The target is a bacterial protein with an Activator of Hsp90 ATPase homologue 1/2-like C-terminal domain, and the sequence used here is: MSRVIAAPPARLYQALLDPEAVTKWLPPEGMTARLRAFEPRPGGAYRLTLTYDEAHHDVVGKSSAHEDAVEGVFVELVPDQRVVQRFEFDSGDPSFAGRMTMTWTLTPVAAGTEVSIHCVDVPEGIRQEDHVAGMSSTLENLAAFVE

The starting binder is a helical minibinder of 94 residues: SEEMIAALSPLIAAAERLLAIIDRLMAEARAAGDEERYEKLSYRRSFLLRVRKKARAKKRAEENGDDDDDDAEEAKGFNPSKYMPYLLIMAAFL

Folding the sequences together gives this model.
């Protein structure tokens, strides 16, 4: 999945690897992103929590009940060119569990940068058309942040 | 616009599929007496219902123009691309 984004590769690389940027462009409306670990180096930890803002629910409970956690590691970082991450999904439904590897590739082109996302080992319970729509939306959100 | 409608239809369909899965899992959690899992699923369900409501209102407003003030108000500021990546991630939490 790819999109040409009207920004230089360095700006896109920073948007992927600056924790302040990631927490701004990544979460949907009604959720807050916090990076519990963000170590952008090979083998470095990536831990993101997403919590539902109180204005969007009327249920009072423990903070762990409000919170979804994404765990992973940075696998490879090539400045302004490539980011490789691996995510661990610990779902109670095995069709949504596993380790997915996500590769971001940034290629300079005349109109800006061609940004490509390639995923390996996408959980089998995720429909391909939904995965494609999700990656396309992710690229739209990144474009809106940097353009 | 046709581009907006094309973004909304997959989001609504993904939300509906996740809601069906969550309803089944909530019934299983209730039967097992797993109140913590039931509660987590209820937060996810509430969020998906709100997303579906806004997405449906936005789609109706795009298809019919702004003839219905309630749909236009409900859909105000709704951006479907902000939600689709999270719905995919949410499945991993089930």
């Amino acid at each position: 999945m790819s999109r040409v984004i009207a920004a230089p590769p360095a700006r896109l690389y920073q948007a992927l690897l600056d924790p302040e940027a990631v927490t701004k462009w990544l979460p949907p409306e009604g959720m807050t992103a916090r990076l519990r670990a963000f170590e952008p180096r090979p083998g470095g930890a990536y831990r993101l929590t997403l919590t539902y803002d109180e204005a969007h629910h009327d249920v009072v409970g423990k903070s762990s009940a409000h919170e979804d956690a994404v765990e992973g590691v940075f696998v490879e970082l090539v400045p302004d060119q490539r980011v490789v991450q691996r995510f661990e999904f610990d779902s109670g439904d095995p069709s949504f569990a596993g380790r997915m590897t996500m590769t971001w590739t940034l290629t300079p082109v005349a109109a800006g940068t061609e940004v490509s996302i390639h995923c390996v080992d996408v959980p089998e319970g995720i429909r391909q058309e939904d995965h494609v729509a999700g990656m396309s939306s992710t690229l739209e959100n990144l474009a809106a942040f940097v353009e | 616009s046709e581009e907006m409608i094309a973004a909304l239809s997959p989001l609504i369909a993904a939300a509906e599929r996740l809601l069906a899965i969550i309803d089944r899992l909530m019934a299983e959690a209730r039967a097992a007496g797993d109140e913590e899992r039931y509660e987590k699923l209820s937060y996810r369900r509430s969020f998906l219902l709100r997303v579906r409501k806004k997405a449906r209102a936005k789609k109706r407003a795009e298809e019919n123009g702004d003839d219905d003030d309630d749909d236009a108000e409900e859909a105000k500021g709704f951006n479907p691309s902000k939600y689709m990546p999270y719905l995919l991630i949410m499945a991993a939490f089930l």

The site mixes nonpolar and aromatic target residues (Pro28, Met31, Leu50, Tyr52, Phe89, Phe96) with acidic ones (Glu29, Asp68, Asp130). The binder covers it mainly with helix 4, assisted by helices 1 and 2. All complexes described here are models, so every binding outcome is a prediction and not a measurement. Each mutant carries replacements in the binder and is compared with the parent sequence, the best design up to that point.

What happens with Tyr86Val, when this helix 4 tyrosine lies against the target's Pro28, Met31 and Leu50 and hydrogen-bonds to its Tyr52 and Asp68? The replacement is predicted to be neutral and is not kept. Valine retains only the Pro28 and Met31 contacts, while binder Arg44 gains contact with target Tyr52 and hydrogen bonds to the backbone of target Ala65 and Glu67, which may compensate.

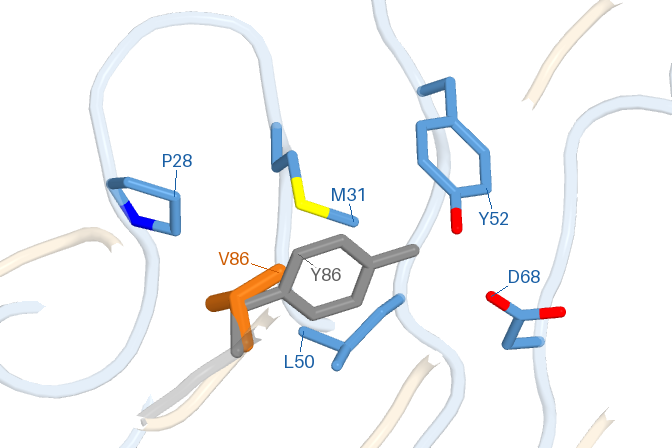
Tyr86Val is shown with the old side chain in gray, the new one in orange, and target Pro28, Met31, Leu50, Tyr52 and Asp68 in blue. In every panel, a dashed line is a polar contact in that particular model; the text counts only contacts that most of the models share.

How does Phe93Leu fare, given that this ring at the end of helix 4 rests on target Asp68, Ala69 and Val70? Computed binding goes up sharply, and the mutant becomes the parent sequence. Leucine touches only Asp68, but binder Tyr86 now also packs against that aspartate, and binder Leu88 reaches target Gly134. The smaller side chain may let the helix settle more comfortably.

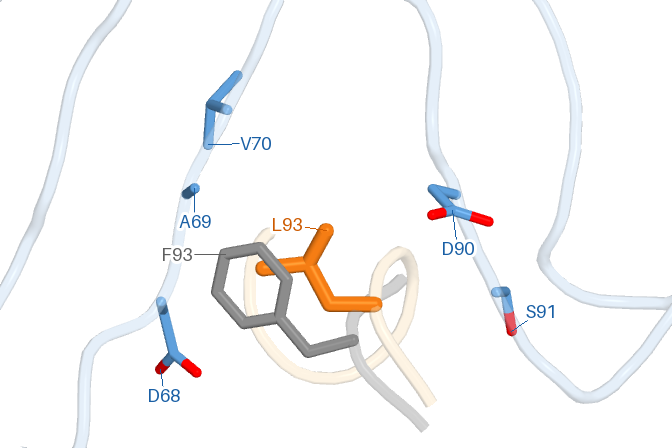
Phe93Leu is shown beside target Asp68, Ala69 and Val70.

Binder Arg17, in helix 1, forms a salt bridge with target Asp130 while lying against the like-charged target Arg127. Binder Ala91 touches target Phe96 and Ile126, and binder Leu93 touches target Asp68. What follows from Arg17Glu/Ala91Leu/Leu93Ala? The set is predicted to be strongly deleterious and is dropped. The mutant cannot be placed reliably on the target, so there are no new contacts to interpret and no single replacement to blame.

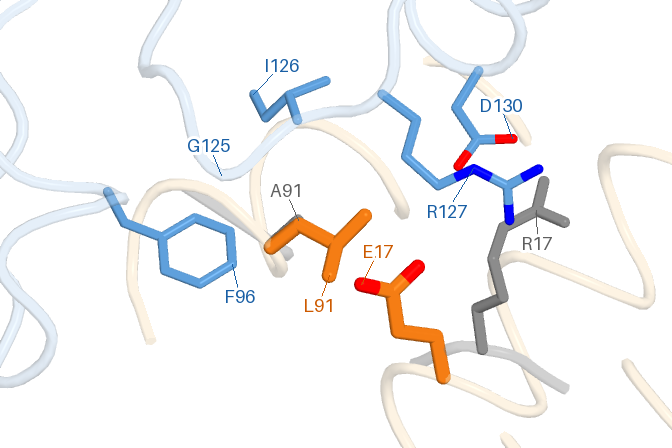
Arg17Glu and Ala91Leu are shown with target Phe96, Ile126, Arg127 and Asp130.

What about Arg17Tyr/Lys40Tyr/Leu94Val, which changes the same arginine, a helix 2 lysine touching target His66, and the terminal leucine whose backbone hydrogen-bonds to that of target Gly92? Computed binding goes down steeply, and the parent sequence stands. No dependable binding arrangement emerges. Losing the salt bridge to target Asp130 may contribute, but the three effects cannot be separated.

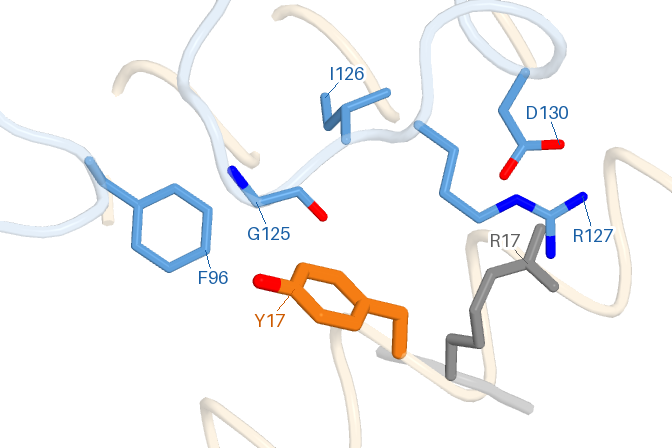
Arg17Tyr is shown near target Phe96, Arg127 and Asp130.

In helix 4, binder Met84 lies on target Asp130, Ala133 and Gly134, binder Tyr86 covers the patch around target Met31, and binder Ala92 meets target Phe89. How does the interface respond to Met84Arg/Tyr86His/Ala92Leu? This combination is predicted to be highly deleterious and is discarded. The model leaves the binder's position uncertain. Added charge at 84 or bulk at 92 could disturb a closely fitted helix face, though the histidine may matter too.

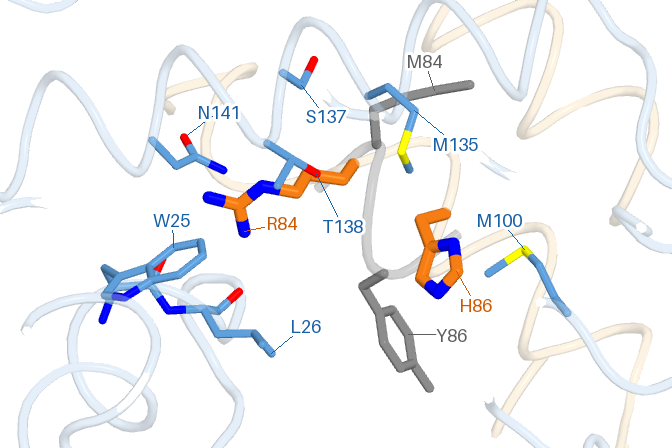
Tyr86His and Met84Arg are laid onto the parent's pose, with target Trp25, Leu26, Ser137, Thr138 and Asn141.

What does Ser81His do in helix 4, where serine touches target Ser137 and Glu140 and hydrogen-bonds to target Asn141 through both side chain and backbone? Computed binding goes up, and the replacement joins the parent sequence. Histidine keeps the packing and the backbone bond but trades the side-chain bond to Asn141 for one to Ser137. Its larger polar ring plausibly suits the surface of this target helix.

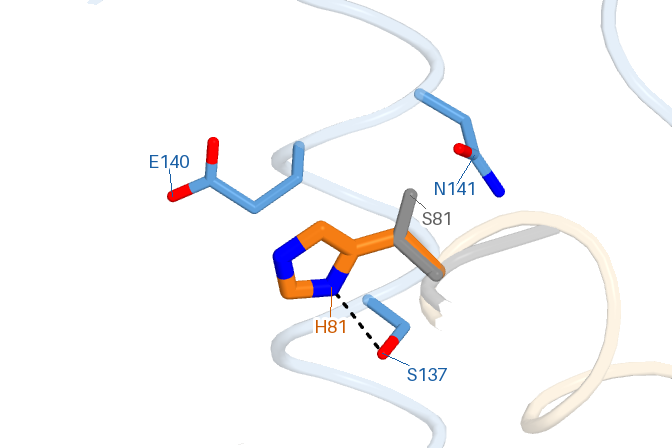
Ser81His is shown with target Ser137, Glu140 and Asn141.

In helix 2, binder Phe47 leans on target Met31 and Tyr52, while binder Arg50 has no lasting contact. In helix 4, binder Tyr83 lies against target Pro28 and Glu29, hydrogen-bonding to the latter. Where does Phe47Ile/Arg50Val/Tyr83Asn lead? Computed binding stays about level, and the mutant is set aside. Isoleucine keeps Tyr52, valine grazes it, and asparagine only brushes Pro28. Gains elsewhere, including a hydrogen bond from binder Tyr43 to the backbone of target His66, may offset the losses.

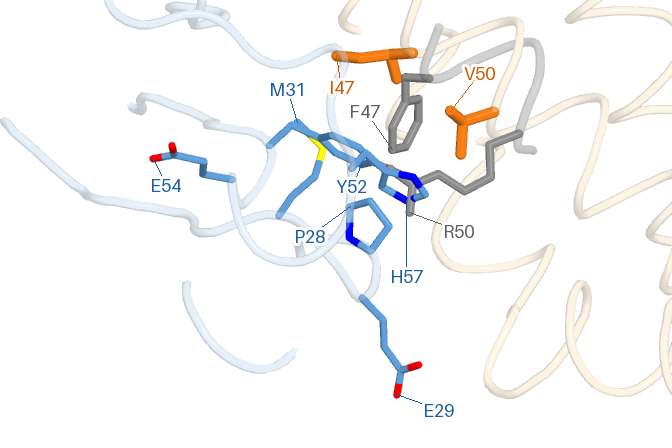
Phe47Ile and Arg50Val are shown near target Met31, Tyr52 and Glu54.

What is the effect of Arg17Gln/Tyr43Arg/Leu93Glu, which replaces the arginine paired with target Asp130, a helix 2 tyrosine resting on target Tyr52 and His66, and the leucine beside target Asp68? It is predicted to be severely deleterious, so the parent sequence is unchanged. The modeled complex is too uncertain to read. A glutamate next to Asp68 could be repelled, although the lost salt bridge and aromatic packing are also candidates.

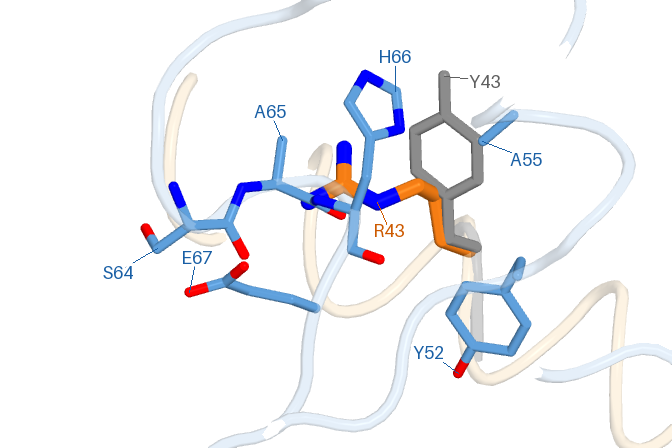
Tyr43Arg is laid onto the parent's pose beside target Tyr52, Ala65 and His66.

Binder Lys54, in helix 2, makes no consistent contact with the target. What comes of Lys54Arg? The change is predicted to be neutral and is not adopted. Arginine preserves the positive charge and just reaches target Glu29, apparently too lightly to matter in this mutant.

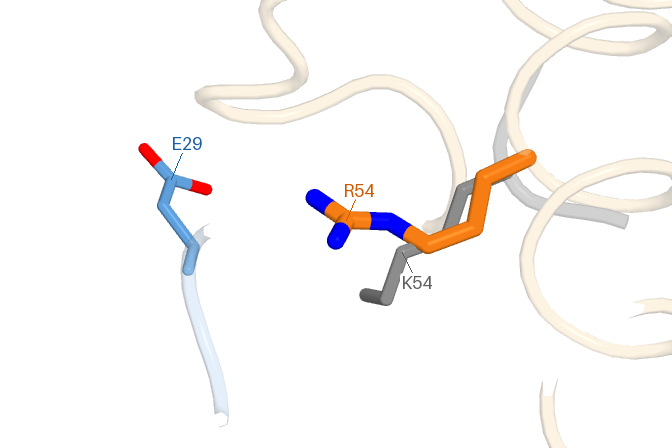
Lys54Arg is shown with target Glu29.

And Glu36Phe, which puts an aromatic ring at another helix 2 position without a stable partner? Computed binding hardly moves, and glutamate stays. The ring settles on target Ser64 and Ala65, while binder Ile89 loses touch with target Leu50. Packing against these small residues may bury too little surface for a net gain.

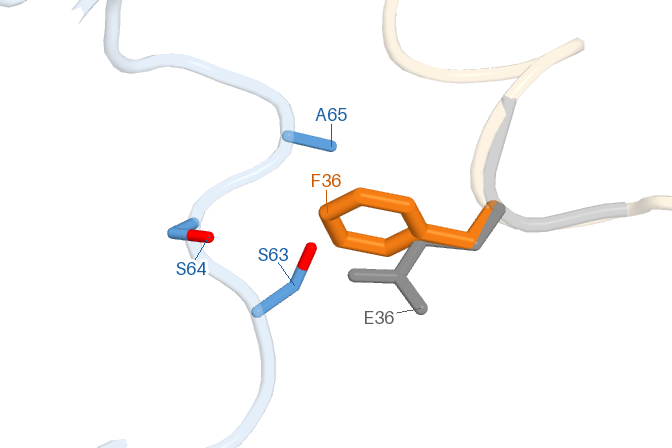
Glu36Phe is shown beside target Ser63, Ser64 and Ala65.

Binder Ala14, in helix 1, grazes target Asp130, binder Arg37, in helix 2, grazes target Gly92, and binder His81 engages target Ser137, Glu140 and Asn141. How does Ala14Glu/Arg37Pro/His81Trp turn out? Computed binding goes down by a wide margin, and none of the three is kept. With no trustworthy complex, only general chemistry offers reasons: glutamate may repel Asp130, proline may break its helix, and tryptophan may be too large.

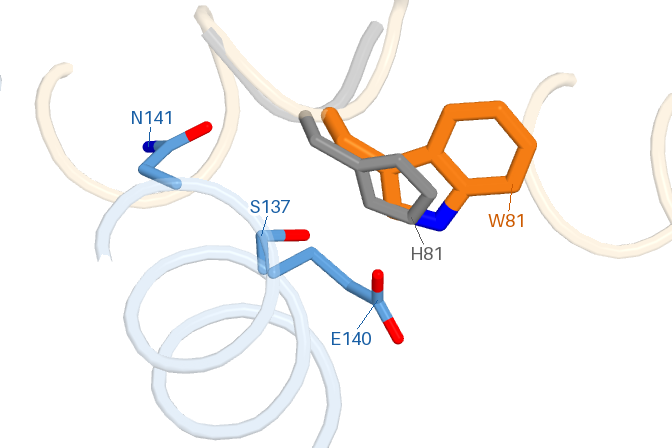
His81Trp is shown with target Ser137, Glu140 and Asn141.

What if Arg44Asp reverses the charge of the helix 2 arginine that forms a salt bridge with target Asp68? The reversal is predicted to be neutral, and the parent sequence retains arginine. The new aspartate sits near the like-charged Asp68 but hydrogen-bonds to target Tyr52. Either that bond compensates or the salt bridge contributes little, as is common for charges exposed to water.

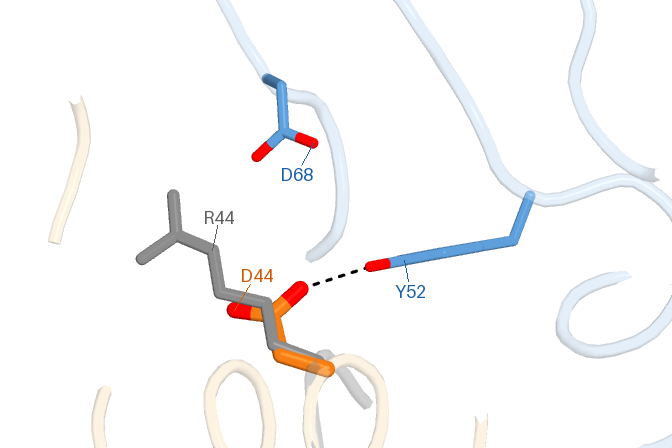
Arg44Asp is shown with target Tyr52 and Asp68.

Binder Glu36 has no regular partner, binder Tyr86 hydrogen-bonds to target Tyr52 and Asp68, and binder Leu93 touches that same aspartate. What does Glu36Asp/Tyr86Phe/Leu93Met bring? Computed binding goes down, and the mutant is rejected. Position 36 remains out of contact, phenylalanine packs against target Pro28, Met31, Leu50 and Tyr52 without the hydrogen bonds, and methionine still meets Asp68. Since valine at 86 gives up those bonds at no predicted cost, their loss alone is an unlikely explanation, and the contacts do not settle the cause.

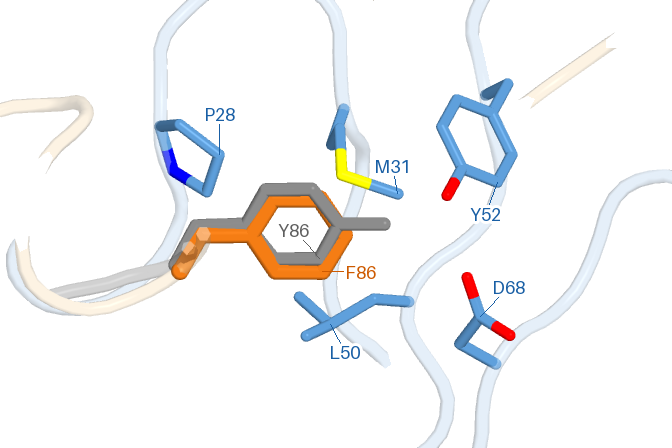
Tyr86Phe is shown among target Pro28, Met31, Leu50, Tyr52 and Asp68.

How does Ala61Ile perform, enlarging a helix 2 residue that has no persistent target contact? Computed binding is essentially unchanged, so alanine remains. Isoleucine does not engage the target either, which probably explains the result.

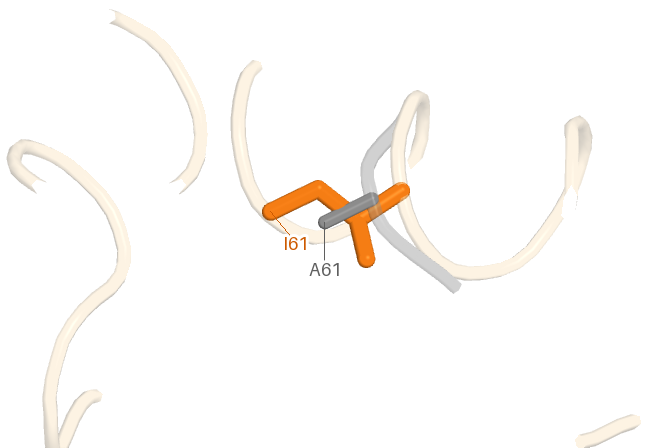
Ala61Ile is shown with no target residue close enough to draw.

Binder Ile21, in helix 1, rests on target Phe96, binder Lys54 lacks a steady partner, and binder Tyr86 spans target Pro28, Met31, Leu50, Tyr52 and Asp68. What results from Ile21Arg/Lys54Arg/Tyr86Val? The combination is predicted to be beneficial, and all three enter the parent sequence. Binder Arg21 keeps the Phe96 contact and adds a hydrogen bond to target Ser91, binder Arg54 forms a salt bridge with target Glu29, and valine holds on to Pro28 and Met31. The replacements at 54 and 86 are each neutral alone, which points toward Arg21, but it is never tested separately and the three may act together.

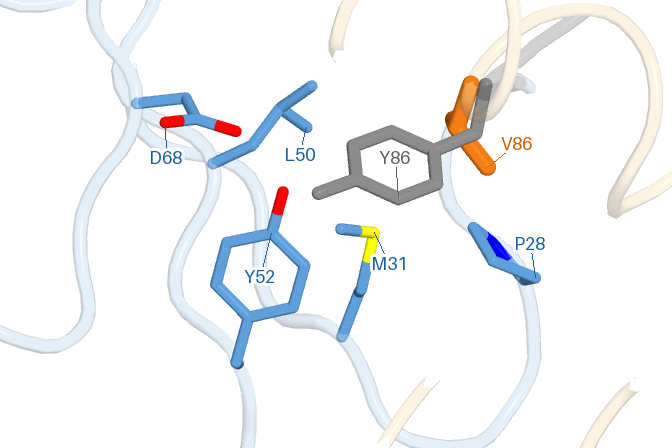
Tyr86Val is shown with target Pro28, Met31, Leu50, Tyr52 and Asp68.

Binder Leu93 now touches both Asp68 and Phe89 of the target. What does Leu93Pro do at this helix end? It is predicted to be deleterious, and leucine is retained. Proline only skims target Asp68, Asp90 and Ser91, and binder Arg21 loses its bond to Ser91. The short, rigid ring probably cannot supply leucine's packing and may shift the nearby backbone.

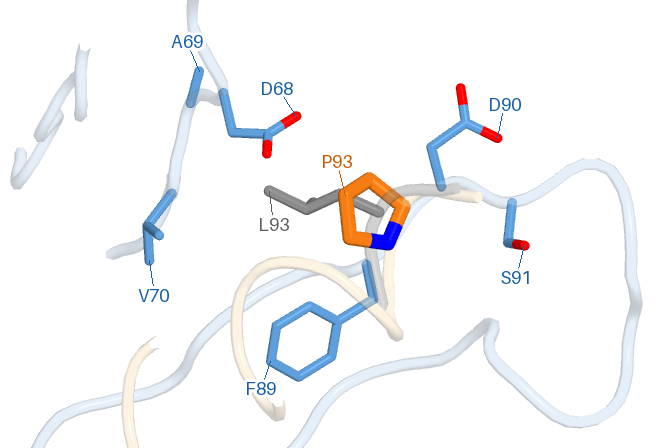
Leu93Pro is shown near target Asp68, Phe89, Asp90 and Ser91.

What happens when Ala91Glu puts a charge in place of the helix 4 alanine touching target Phe96? Computed binding holds roughly steady, and the replacement is not carried forward. Glutamate keeps the Phe96 contact but approaches the like-charged target Asp130, and the bond between binder Arg21 and target Ser91 disappears. That bond therefore seems dispensable, at least in this mutant.

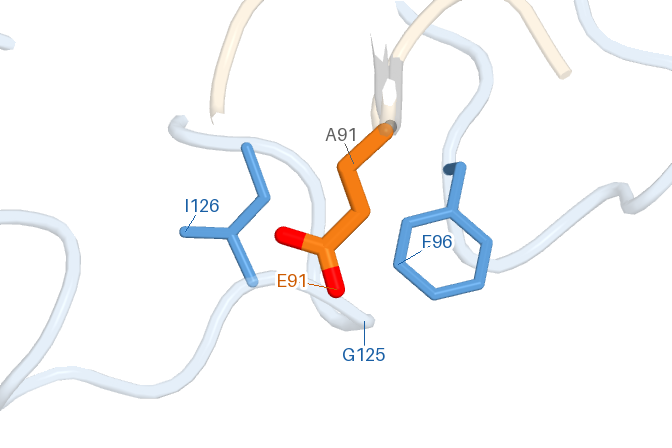
Ala91Glu is shown with target Phe96, Gly125 and Ile126.

The best design overall carries Ile21Arg/Lys54Arg/Ser81His/Tyr86Val/Phe93Leu. Its interface is modeled with confidence, and its computed binding is far above that of the starting binder.

Its sequence is: SEEMIAALSPLIAAAERLLARIDRLMAEARAAGDEERYEKLSYRRSFLLRVRKRARAKKRAEENGDDDDDDAEEAKGFNPHKYMPVLLIMAALL

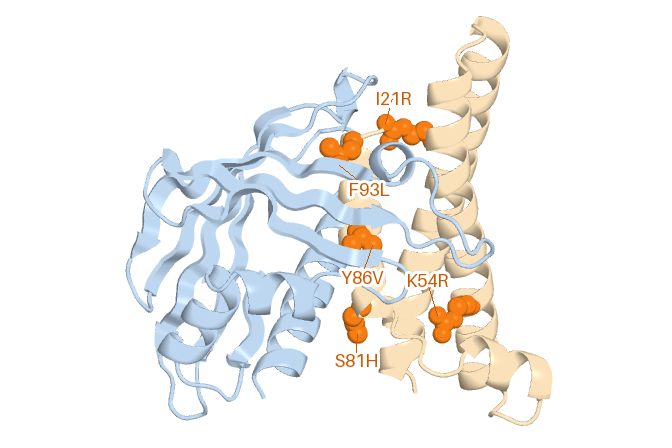
The whole final complex is shown with the target in pale blue, the binder in pale orange, and the side chains that differ from the start as orange spheres.

Against this target, the predictions favor a binder whose helix 4 carries the interface. The clearest preferences lie near its ends: leucine over phenylalanine or proline at binder position 93, beside target Asp68 and Phe89, and histidine over serine at 81, beside target Ser137. Between them, the best design presents a largely nonpolar face, with binder Met84 and Leu88 near target Asp130, and alanines at 91 and 92 against target Phe96 and Phe89. Position 86 can cover target Pro28 and Met31 with either valine or tyrosine.

Around that helix, the favored design uses arginines: binder Arg17 pairs with target Asp130, while binder Arg21 and Arg54, predicted to help in a set with Val86, reach target Ser91 and Glu29. Binder positions 44, 47, 50 and 83 tolerate the replacements tried, 91 accepts glutamate, and extra bulk at 36 or 61 brings no predicted gain. The predictions argue against proline at 93. They also suggest caution about removing Arg17, putting charge at 43, 84 or 93, crowding 81 or 92, or placing proline within helix 2, although these warnings come only from mutants with several replacements at once.